The target is 6-carboxy-5,6,7,8-tetrahydropterin synthase from Jeotgalicoccus.

Target sequence: MNINDVKPPAEFKYFEEQVTIHKHFSFICDNRIFFSNTAFKDLKNHHYSFSIEISSPVNALGLATDFHLIDKIYDEEIGIKLDNCLLNETLPEMNTTAENISYWLFEELSARLPENDVLLKVTLYENPRQGVTITKQMTLHKFT

Starting nanobody, numbered sequentially along the chain: EVQLVESGGGLVQAGGSLRLSCVASGIDEGLPFLAWYRQPPGNERDWVATIAHFVIIYADSVKGRFTVSRDNAKNTLYLQMNSLEPEDTATYYCWDKLEGIWGQGTLVTVSS

Co-folded model of the target and the binder:
């Protein structure tokens, strides 16, 4: 059988629940990180990477949210503030630590994903050996 | 048992202004992720604006006319609507995307 002989199946969808989809991104930037009002560390041409996990519904064709849509959101709204930038200039006024960048990523992605997609997790790596994770659960309201 | 309750809707002349409120109850801390949506009569619900700690974004149709803000001490989200047009007539809802909770809505009618 040649791949060109493959026909559509009788059914397209077998799983009725949400799936968790994954995406990975990287960017290079400059960043000044403060340890006090006078102590700081400068990162120049520093490589960050991060991963995200999104709960996404499966449509009638057996497809979750198109990965290209997620790439477009990153490229057009988020990566323009990160890649080849000085983070202290392009991000909100904050100490641009891995922790705060991760929370900023969580908010930016959560605000821009399609209505039925739920961002579960952002993990930002400062380098291959260390990183920070923000989960949806950490951001939920505390009930009275 | 988080609840969102909108208020401040009513009848207003074109070119006028109106301020909507959304009060959250049943929570201990501030509102990290809230949005305004609107449903025009006989149409689908449309996104209006979103506010979080680092994010304030607007639909193109309201940009420059509407301003979203919040008061975390009162667990209240606001929508200031200026230069209202008849096309802004809708039921306005607040929504907490992370909790998946909608308010009951408040009707805004803009007469020409």
């Amino acid at each position: 059988m040649n791949i060109n002989d493959v026909k559509p199946p009788a059914e397209f969808k077998y799983f009725e629940e949400q799936v968790t989809i994954h995406k990975h991104f990287s960017f290079i930037c400059d960043n000044r990180i403060f340890f006090s009002n006078t102590a700081f560390k400068d990162l120049k041409n520093h490589h960050y990477s991060f991963s995200i996990e999104i709960s996404s519904p499966v449509n009638a064709l057996g497809l979750a949210t198109d990965f290209h849509l997620i790439d477009k959101i990153y490229d057009e709204e988020i990566g323009i503030k990160l890649d080849n930038c000085l983070l202290n200039e392009t991000l909100p006024e904050m100490n641009t630590t891995a922790e705060n960048i991760s929370y900023w990523l969580f908010e930016e992605l959560s605000a821009r994903l399609p209505e039925n997609d739920v961002l579960l997790k952002v993990t930002l790596y400062e380098n291959p050996r260390q990183g920070v994770t923000i989960t949806k659960q950490m951001t939920l309201h505390k009930f009275t | 048992e988080v609840q969102l309750v909108e208020s401040g809707g009513g009848l207003v002349q074109a070119g006028g202004s109106l301020r909507l409120s959304c009060v959250a109850s049943g929570i201990d801390e501030g509102l990290p992720f809230l949005a305004w949506y609107r449903q025009p009569p006989g149409n689908e619900r449309d996104w209006v604006a979103t506010i979080a700690h680092f994010v304030i974004i607007y639909a193109d149709s309201v940009k420059g006319r509407f301003t979203v803000s919040r008061d975390n001490a009162k667990n209240t989200l606001y929508l200031q609507m200026n230069s209202l047009e008849p096309e802004d007539t809708a039921t306005y809802y607040c929504w907490d995307k992370l909790e998946g909770i909608w308010g009951q809505g408040t009707l805004v009618t803009v007469s020409s």

Every structure and every effect on binding described here is a computed prediction, not a measurement.

The variant Asp28Asn/Pro32Ile/His53Ser is predicted to bind worse than the starting nanobody, which serves as the template. In CDR1, Asp28 lies against the target's Lys142 and Thr144 and shares a backbone hydrogen bond with Lys142, whereas Asn28 holds no lasting contact. Ile32 extends the proline's contact with target His141 to Thr139 and Leu140, and Ser53 in CDR2 adds a side-chain hydrogen bond to target Glu107. These gains may not repay the loosening at position 28, but the mutations cannot be judged separately.

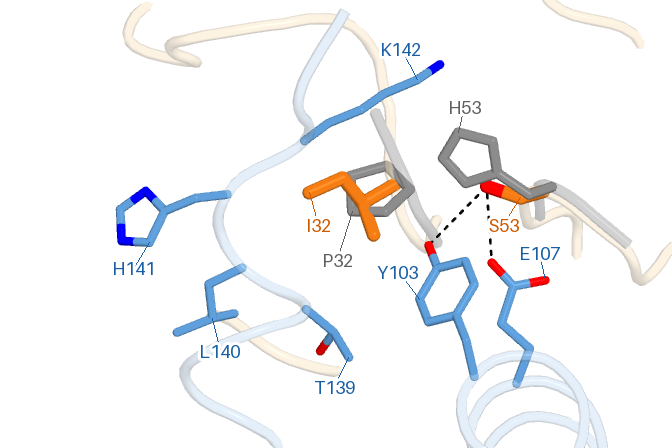
Pro32Ile and His53Ser near target Glu107, Thr139, Leu140 and His141, with old side chains gray, new ones orange and target residues blue. Each close-up shows one of several predicted models, with close polar atoms joined by dashes; the description keeps to bonds found in a majority of the models.

Phe33Ile/Ala52Thr/Ile57Leu is expected to enhance affinity and becomes the template. In CDR1, Phe33 covers the target's helical residues Glu107, Ser110 and Ala111, while the smaller Ile33 keeps only Ala111. In CDR2, Thr52 trades the alanine's contact with target Glu107 for a light brush along the helix, and Leu57 meets target Arg112 as isoleucine did. Nearby, binder Pro32 picks up target Leu140. The contacts offer no clear reason for the gain.

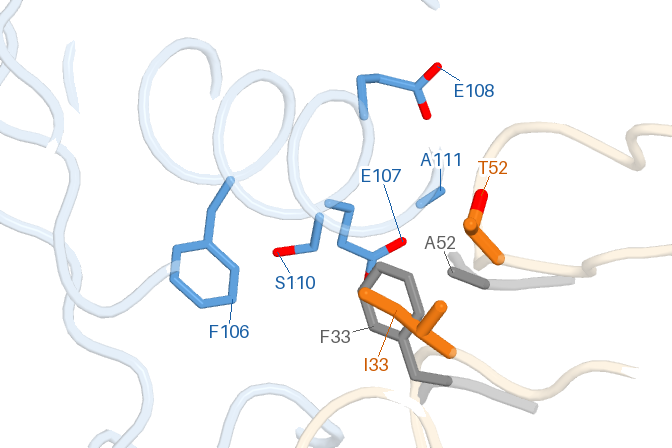
Phe33Ile and Ala52Thr beside target Glu107, Glu108, Ser110 and Ala111.

With Val55Asn/Lys97Glu, predicted affinity is far lower, and the nanobody can no longer be placed reliably. In the template, Val55 rests against target Glu108, and Lys97 in CDR3 hydrogen-bonds to the backbone of target Leu113, Pro114 and Asp117. Lysine's amino group suits a loop lined with carbonyl oxygens. Glutamate cannot donate those bonds and brings negative charge near target Glu115 and Asp117, making it the likelier culprit, although Asn55 may contribute.

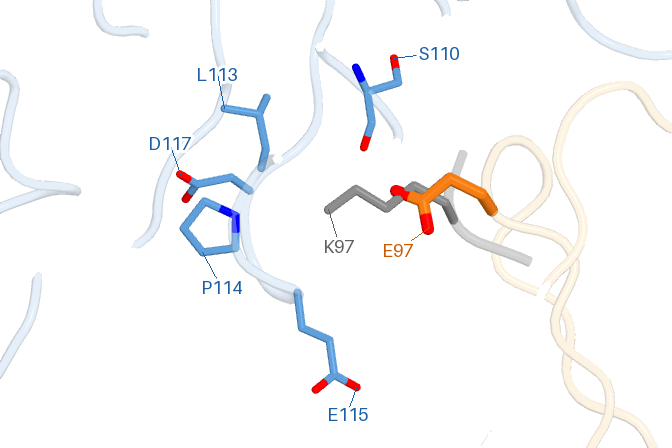
Lys97Glu beside target Leu113, Pro114, Glu115 and Asp117.

The single mutation Pro32Gln is predicted to destabilize the complex. Pro32 touches target Leu140, but the glutamine finds no steady partner. Binder Leu31 now meets the target helix, while His53 loses hydrogen bonds to target Tyr103 and Glu107. Proline restricts the backbone, so replacing it plausibly lets CDR1 rearrange at the expense of its neighbors.

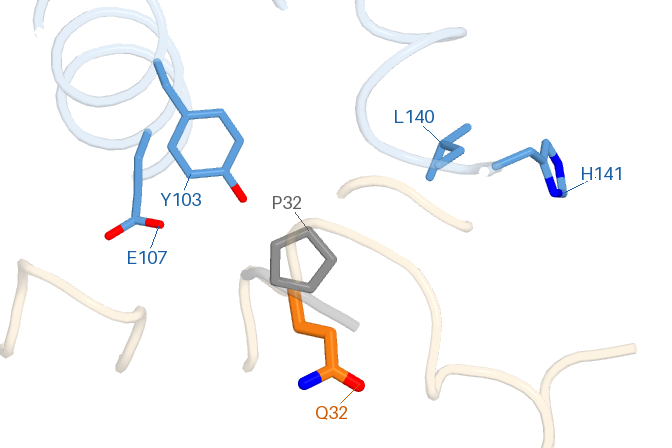
Pro32Gln with target Tyr103, Glu107, Leu140 and His141.

Glu29Arg/Gly100Gln is expected to be a stronger binder, and both mutations are carried forward. In CDR1, Glu29 hydrogen-bonds to target His141; Arg29 instead lies against Leu140, a contact its long aliphatic stem could supply, and binder Gly30 gains a backbone hydrogen bond with the same residue. In CDR3, Gly100 has no stable contact, whereas Gln100 bonds to the backbone of target Glu115 and leans on Val118. Binder Lys97 also reaches the Glu115 backbone. Either loop, or both, could account for the improvement.

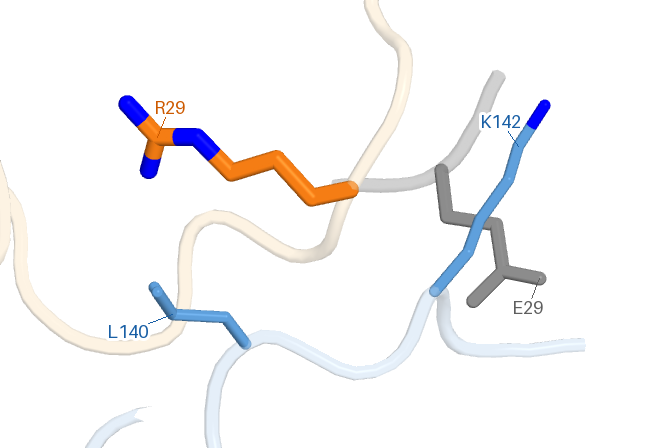
Glu29Arg near target Leu140 and Lys142, with the earlier binder laid onto the new pose.

For Gly30Arg/Leu57Ala/Gln100Phe, the prediction is much weaker binding, with no trustworthy arrangement of the complex. Each mutation alters a contact point of the template. Arginine may crowd the close backbone pairing of Gly30 with target Leu140, alanine is probably too short to replace Leu57 against target Arg112, and phenylalanine lacks the amide that Gln100 offers to the target's Glu115 backbone. Their shares of the loss are unknown.

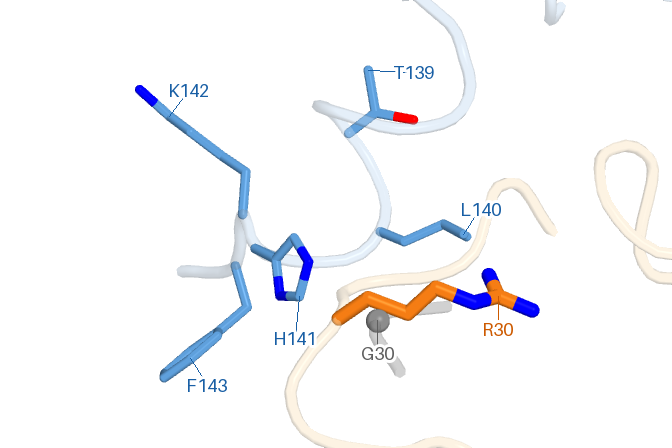
Gly30Arg beside the target stretch from Thr139 to Phe143.

Ile27Asp/Leu57Trp is expected to reduce affinity. Binder position 27 makes no sustained target contact with either side chain. Trp57 gives up the leucine's contact with target Arg112 and settles on Ala111. The bulky ring may fit this spot less well, though an indirect effect of Asp27 on CDR1 remains possible.

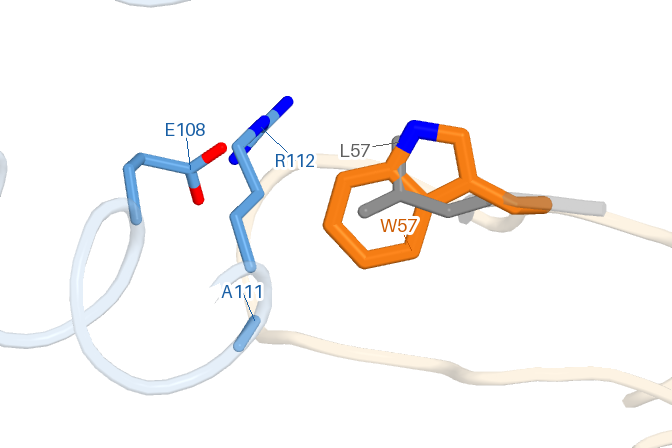
Leu57Trp near target Glu108, Ala111 and Arg112.

Predicted affinity is lower for Ile33Leu/Thr50Ser. Ile33 touches target Ser110 in the current template, and Leu33 adds Ala111. In CDR2, Thr50 grazes Ala111, and serine, lacking its methyl group, loses touch. Binder Thr52 even gains a hydrogen bond to target Glu107, so the contacts do not readily explain the decline. Both original residues branch at the beta carbon, which may help hold the local shape.

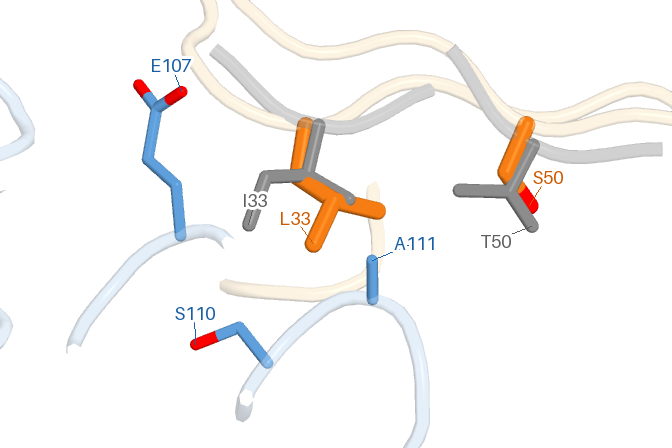
Ile33Leu and Thr50Ser facing target Glu107, Ser110 and Ala111.

Asp28Asn on its own leaves predicted affinity essentially unchanged, and the template keeps its aspartate. By this stage Asp28 has no persistent target contact, and Asn28 only skims target Lys142. Removing a charge so far out on the rim appears to matter little. The same position did contact the target in the starting design, so this result need not apply there.

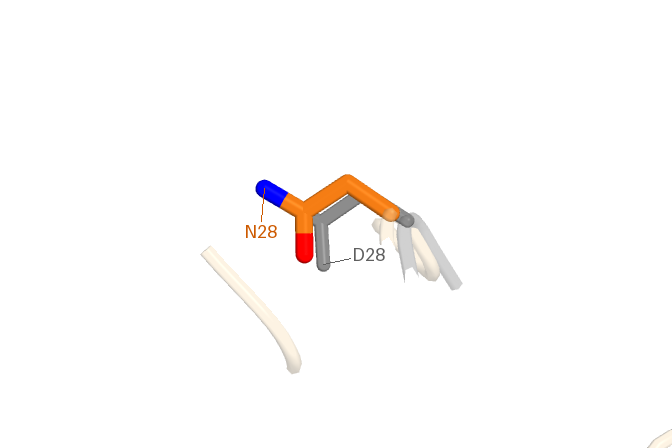
Asp28Asn, with no target residue close enough to be drawn.

His53Pro/Glu99Leu is predicted to bind worse. His53 hydrogen-bonds to target Tyr103 and Glu107, using its backbone as well as its ring. Proline has neither a polar side chain nor a backbone NH, and it merely rests against target Glu107 and Phe143. In CDR3, Glu99 forms a salt bridge with target Lys136 and lies against Leu140, while Leu99 retains only a faint touch on Leu140. Binder Gly30 loses its backbone bond too. Nonpolar residues seem poor substitutes for these polar pairings.

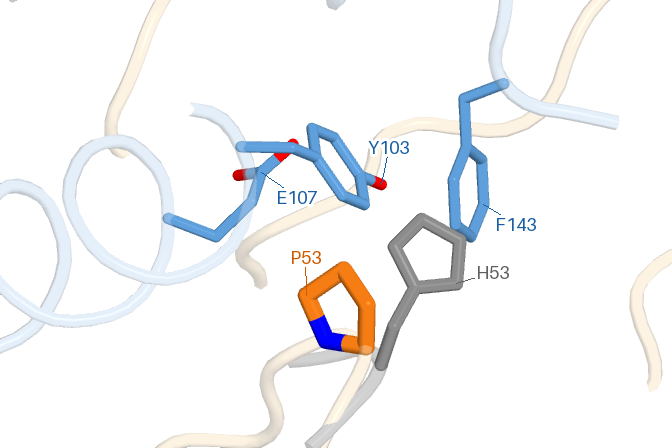
His53Pro with target Tyr103, Glu107 and Phe143.

Pro32Ile alone is expected to give a weaker binder. Pro32 now lightly contacts target Tyr103, Glu107, Thr139 and Phe143, and isoleucine only grazes Glu107. The clearer losses are next door, where binder Arg29 and Gly30 both let go of target Leu140. Since polar glutamine and hydrophobic isoleucine each lower predicted affinity here, proline's value probably lies in shaping the loop.

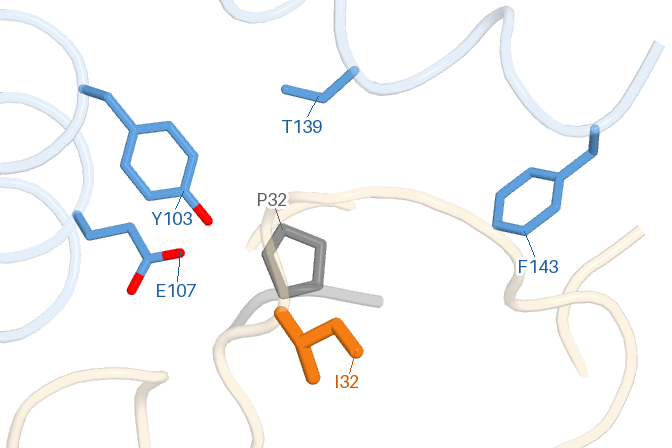
Pro32Ile among target Tyr103, Glu107, Thr139 and Phe143.

Val55Ile/Leu57Tyr is predicted to destabilize the complex. Val55 brushes target Glu108 and Arg112, and the larger Ile55 brushes only Glu108. Tyr57 keeps the leucine's contact with Arg112 and adds Ala111, and binder Thr52 gains a hydrogen bond to Glu108. Farther off, however, binder Tyr37 and Lys97 lose their contacts with target Glu115. Extra bulk in CDR2 may tilt the nanobody away from that loop.

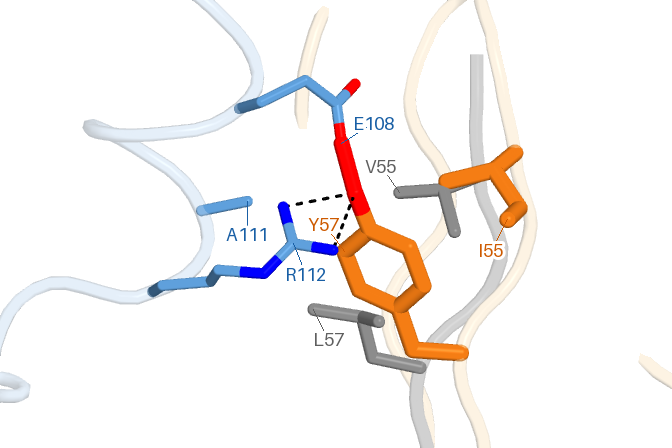
Val55Ile and Leu57Tyr near target Glu108, Ala111 and Arg112.

Thr52Ile is expected to reduce affinity sharply, and no dependable binding mode emerges. Thr52 makes only light contact with target Glu107, Glu108 and Ala111, yet replacing its hydroxyl with an ethyl group is enough to upset the model. Alanine was accommodated here in the starting design, so the likely problem is size: a larger hydrophobic group is pushed toward the target's glutamates.

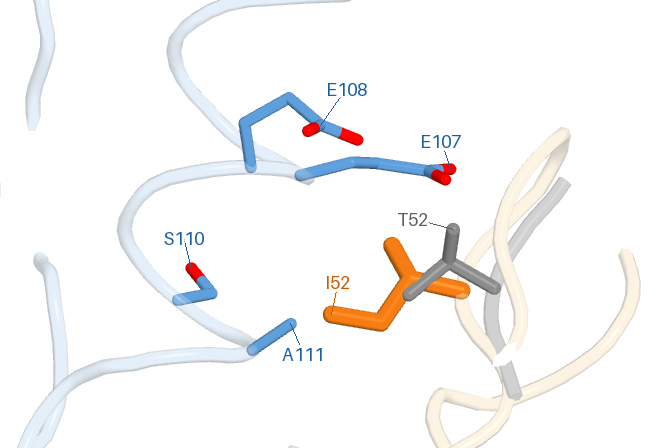
Thr52Ile near target Glu107, Glu108 and Ala111, with the variant laid onto the template's pose.

Arg29Asn/Pro32Arg/Leu98Ala is predicted to bind far worse. In CDR3, Leu98 nestles against target Phe106, Lys136 and Leu140; alanine keeps the backbone hydrogen bond to Lys136 but none of that packing. Asn29 exchanges the arginine's contact with Leu140 for a slight one with target His141, and Arg32 lies against target Thr139 in place of the proline's scattered light contacts. The binder also loses the Gly30 backbone bond and the Glu99 salt bridge. Emptying a hydrophobic site while disturbing CDR1 could explain the size of the drop.

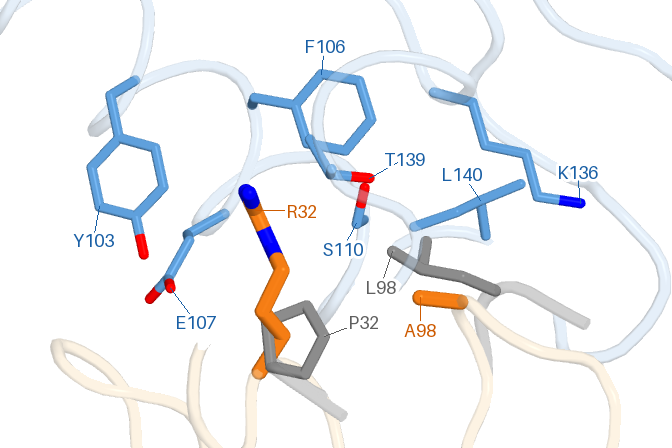
Leu98Ala and Pro32Arg with target Phe106, Lys136, Thr139 and Leu140.

With Ile27Leu/Gly30Tyr/Phe54Ile, predicted affinity is lower. Leu27, like the isoleucine, stays off the target. Tyr30 contacts target Tyr103 and Thr139, and its backbone bond shifts from Leu140 to Thr139. In CDR2, Phe54 spreads over target Pro92, Tyr103, Trp104 and Glu107, while Ile54 gains a backbone bond to Glu107 but no longer reaches Pro92 or Tyr103. A flat ring probably suits this aromatic patch better, although binder Leu98 also loses packing, which could reflect the shift in CDR1.

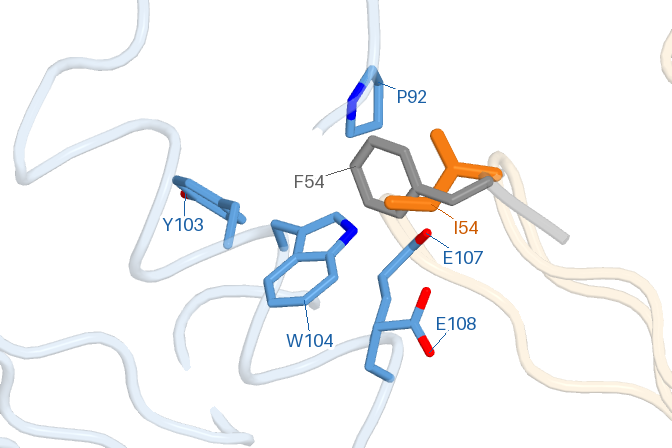
Phe54Ile against target Pro92, Tyr103, Trp104 and Glu107.

Val55Ser is predicted to stabilize the complex and becomes the template. Where valine only skims target Glu108 and Arg112, the serine hydroxyl hydrogen-bonds to Glu108. Binder Thr52 also bonds to Glu108, and Ile33 adds contacts with target Glu107 and Ala111. Those secondary gains also appeared with Val55Ile/Leu57Tyr, where predicted affinity fell, so the serine's own bond is the more convincing explanation. A small hydrogen-bond donor is a natural partner for a carboxylate.

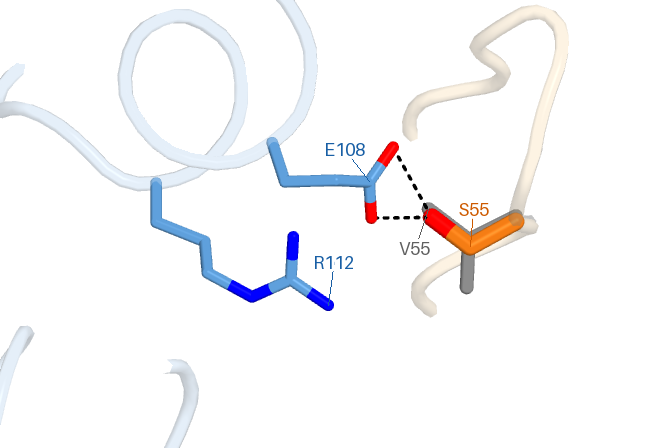
Val55Ser beside target Glu108 and Arg112.

Leu57Trp/Lys97Ile/Gln100Tyr is expected to be a much weaker binder. Trp57 touches target Ala111 as well as the leucine's partner, Arg112. Ile97 meets only Ala111, forfeiting the lysine's hydrogen bonds to the backbone of target Leu113, Pro114, Glu115 and Asp117. Tyr100 bonds to target Asn116 but abandons the glutamine's contacts with Glu115 and Val118, and framework Tyr37 also leaves Glu115. Losing this grip on the target loop is the most plausible cause.

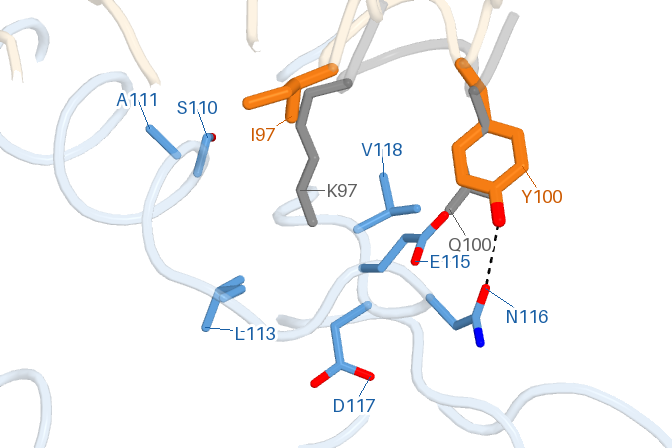
Lys97Ile and Gln100Tyr along target Leu113, Glu115, Asn116, Asp117 and Val118.

The best design overall carries Glu29Arg/Phe33Ile/Ala52Thr/Val55Ser/Ile57Leu/Gly100Gln. It is predicted to bind far better than the starting nanobody, with a confidently modelled interface.

Final sequence: EVQLVESGGGLVQAGGSLRLSCVASGIDRGLPILAWYRQPPGNERDWVATITHFSILYADSVKGRFTVSRDNAKNTLYLQMNSLEPEDTATYYCWDKLEQIWGQGTLVTVSS

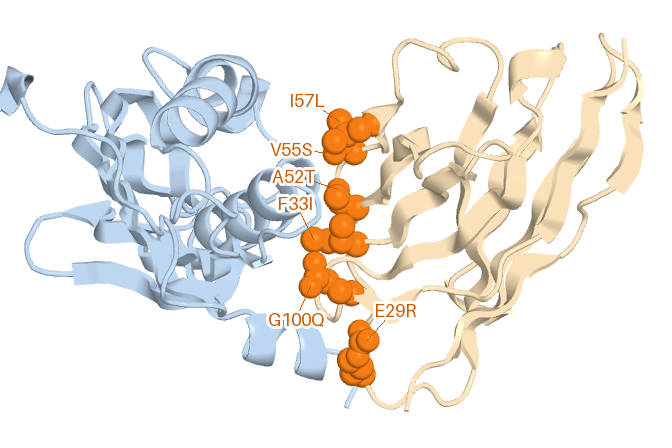
The whole final complex, with the target pale blue, the binder pale orange and the side chains that differ from the start as orange spheres.

Along the target helix from Tyr103 to Arg112, the predictions favor a close fit with well-placed polar groups. The binder's His53 hydrogen-bonds to target Tyr103 and Glu107, aromatic Phe54 covers Pro92, Tyr103 and Trp104, and the small hydroxyl residues Thr52 and Ser55 bond to Glu108. Binder Ile33 and Leu57 supply aliphatic packing around target Ala111 and Arg112.

At the target loop from Leu113 to Asp117, they favor side chains that hydrogen-bond to the backbone, namely binder Lys97 and Gln100. Binder Tyr37 and Trp95 flank target Glu115, and framework Arg45 forms a salt bridge with it. Around target Phe106, Lys136 and Leu140, the preferred combination is hydrophobic Leu98, acidic Glu99 and a CDR1 that presents Arg29 and the Gly30 backbone, apparently held in shape by Pro32.

The clearest changes to avoid, each tested alone, are isoleucine at binder position 52 and glutamine or isoleucine in place of Pro32. Variants with several mutations also argue, less directly, against replacing Lys97, shrinking Leu98, enlarging Gly30 or placing an aromatic ring at position 57 or 100. Added bulk often creates a new contact while costing others elsewhere, so the predictions favor mutations that add a well-matched interaction and leave the existing anchors in place.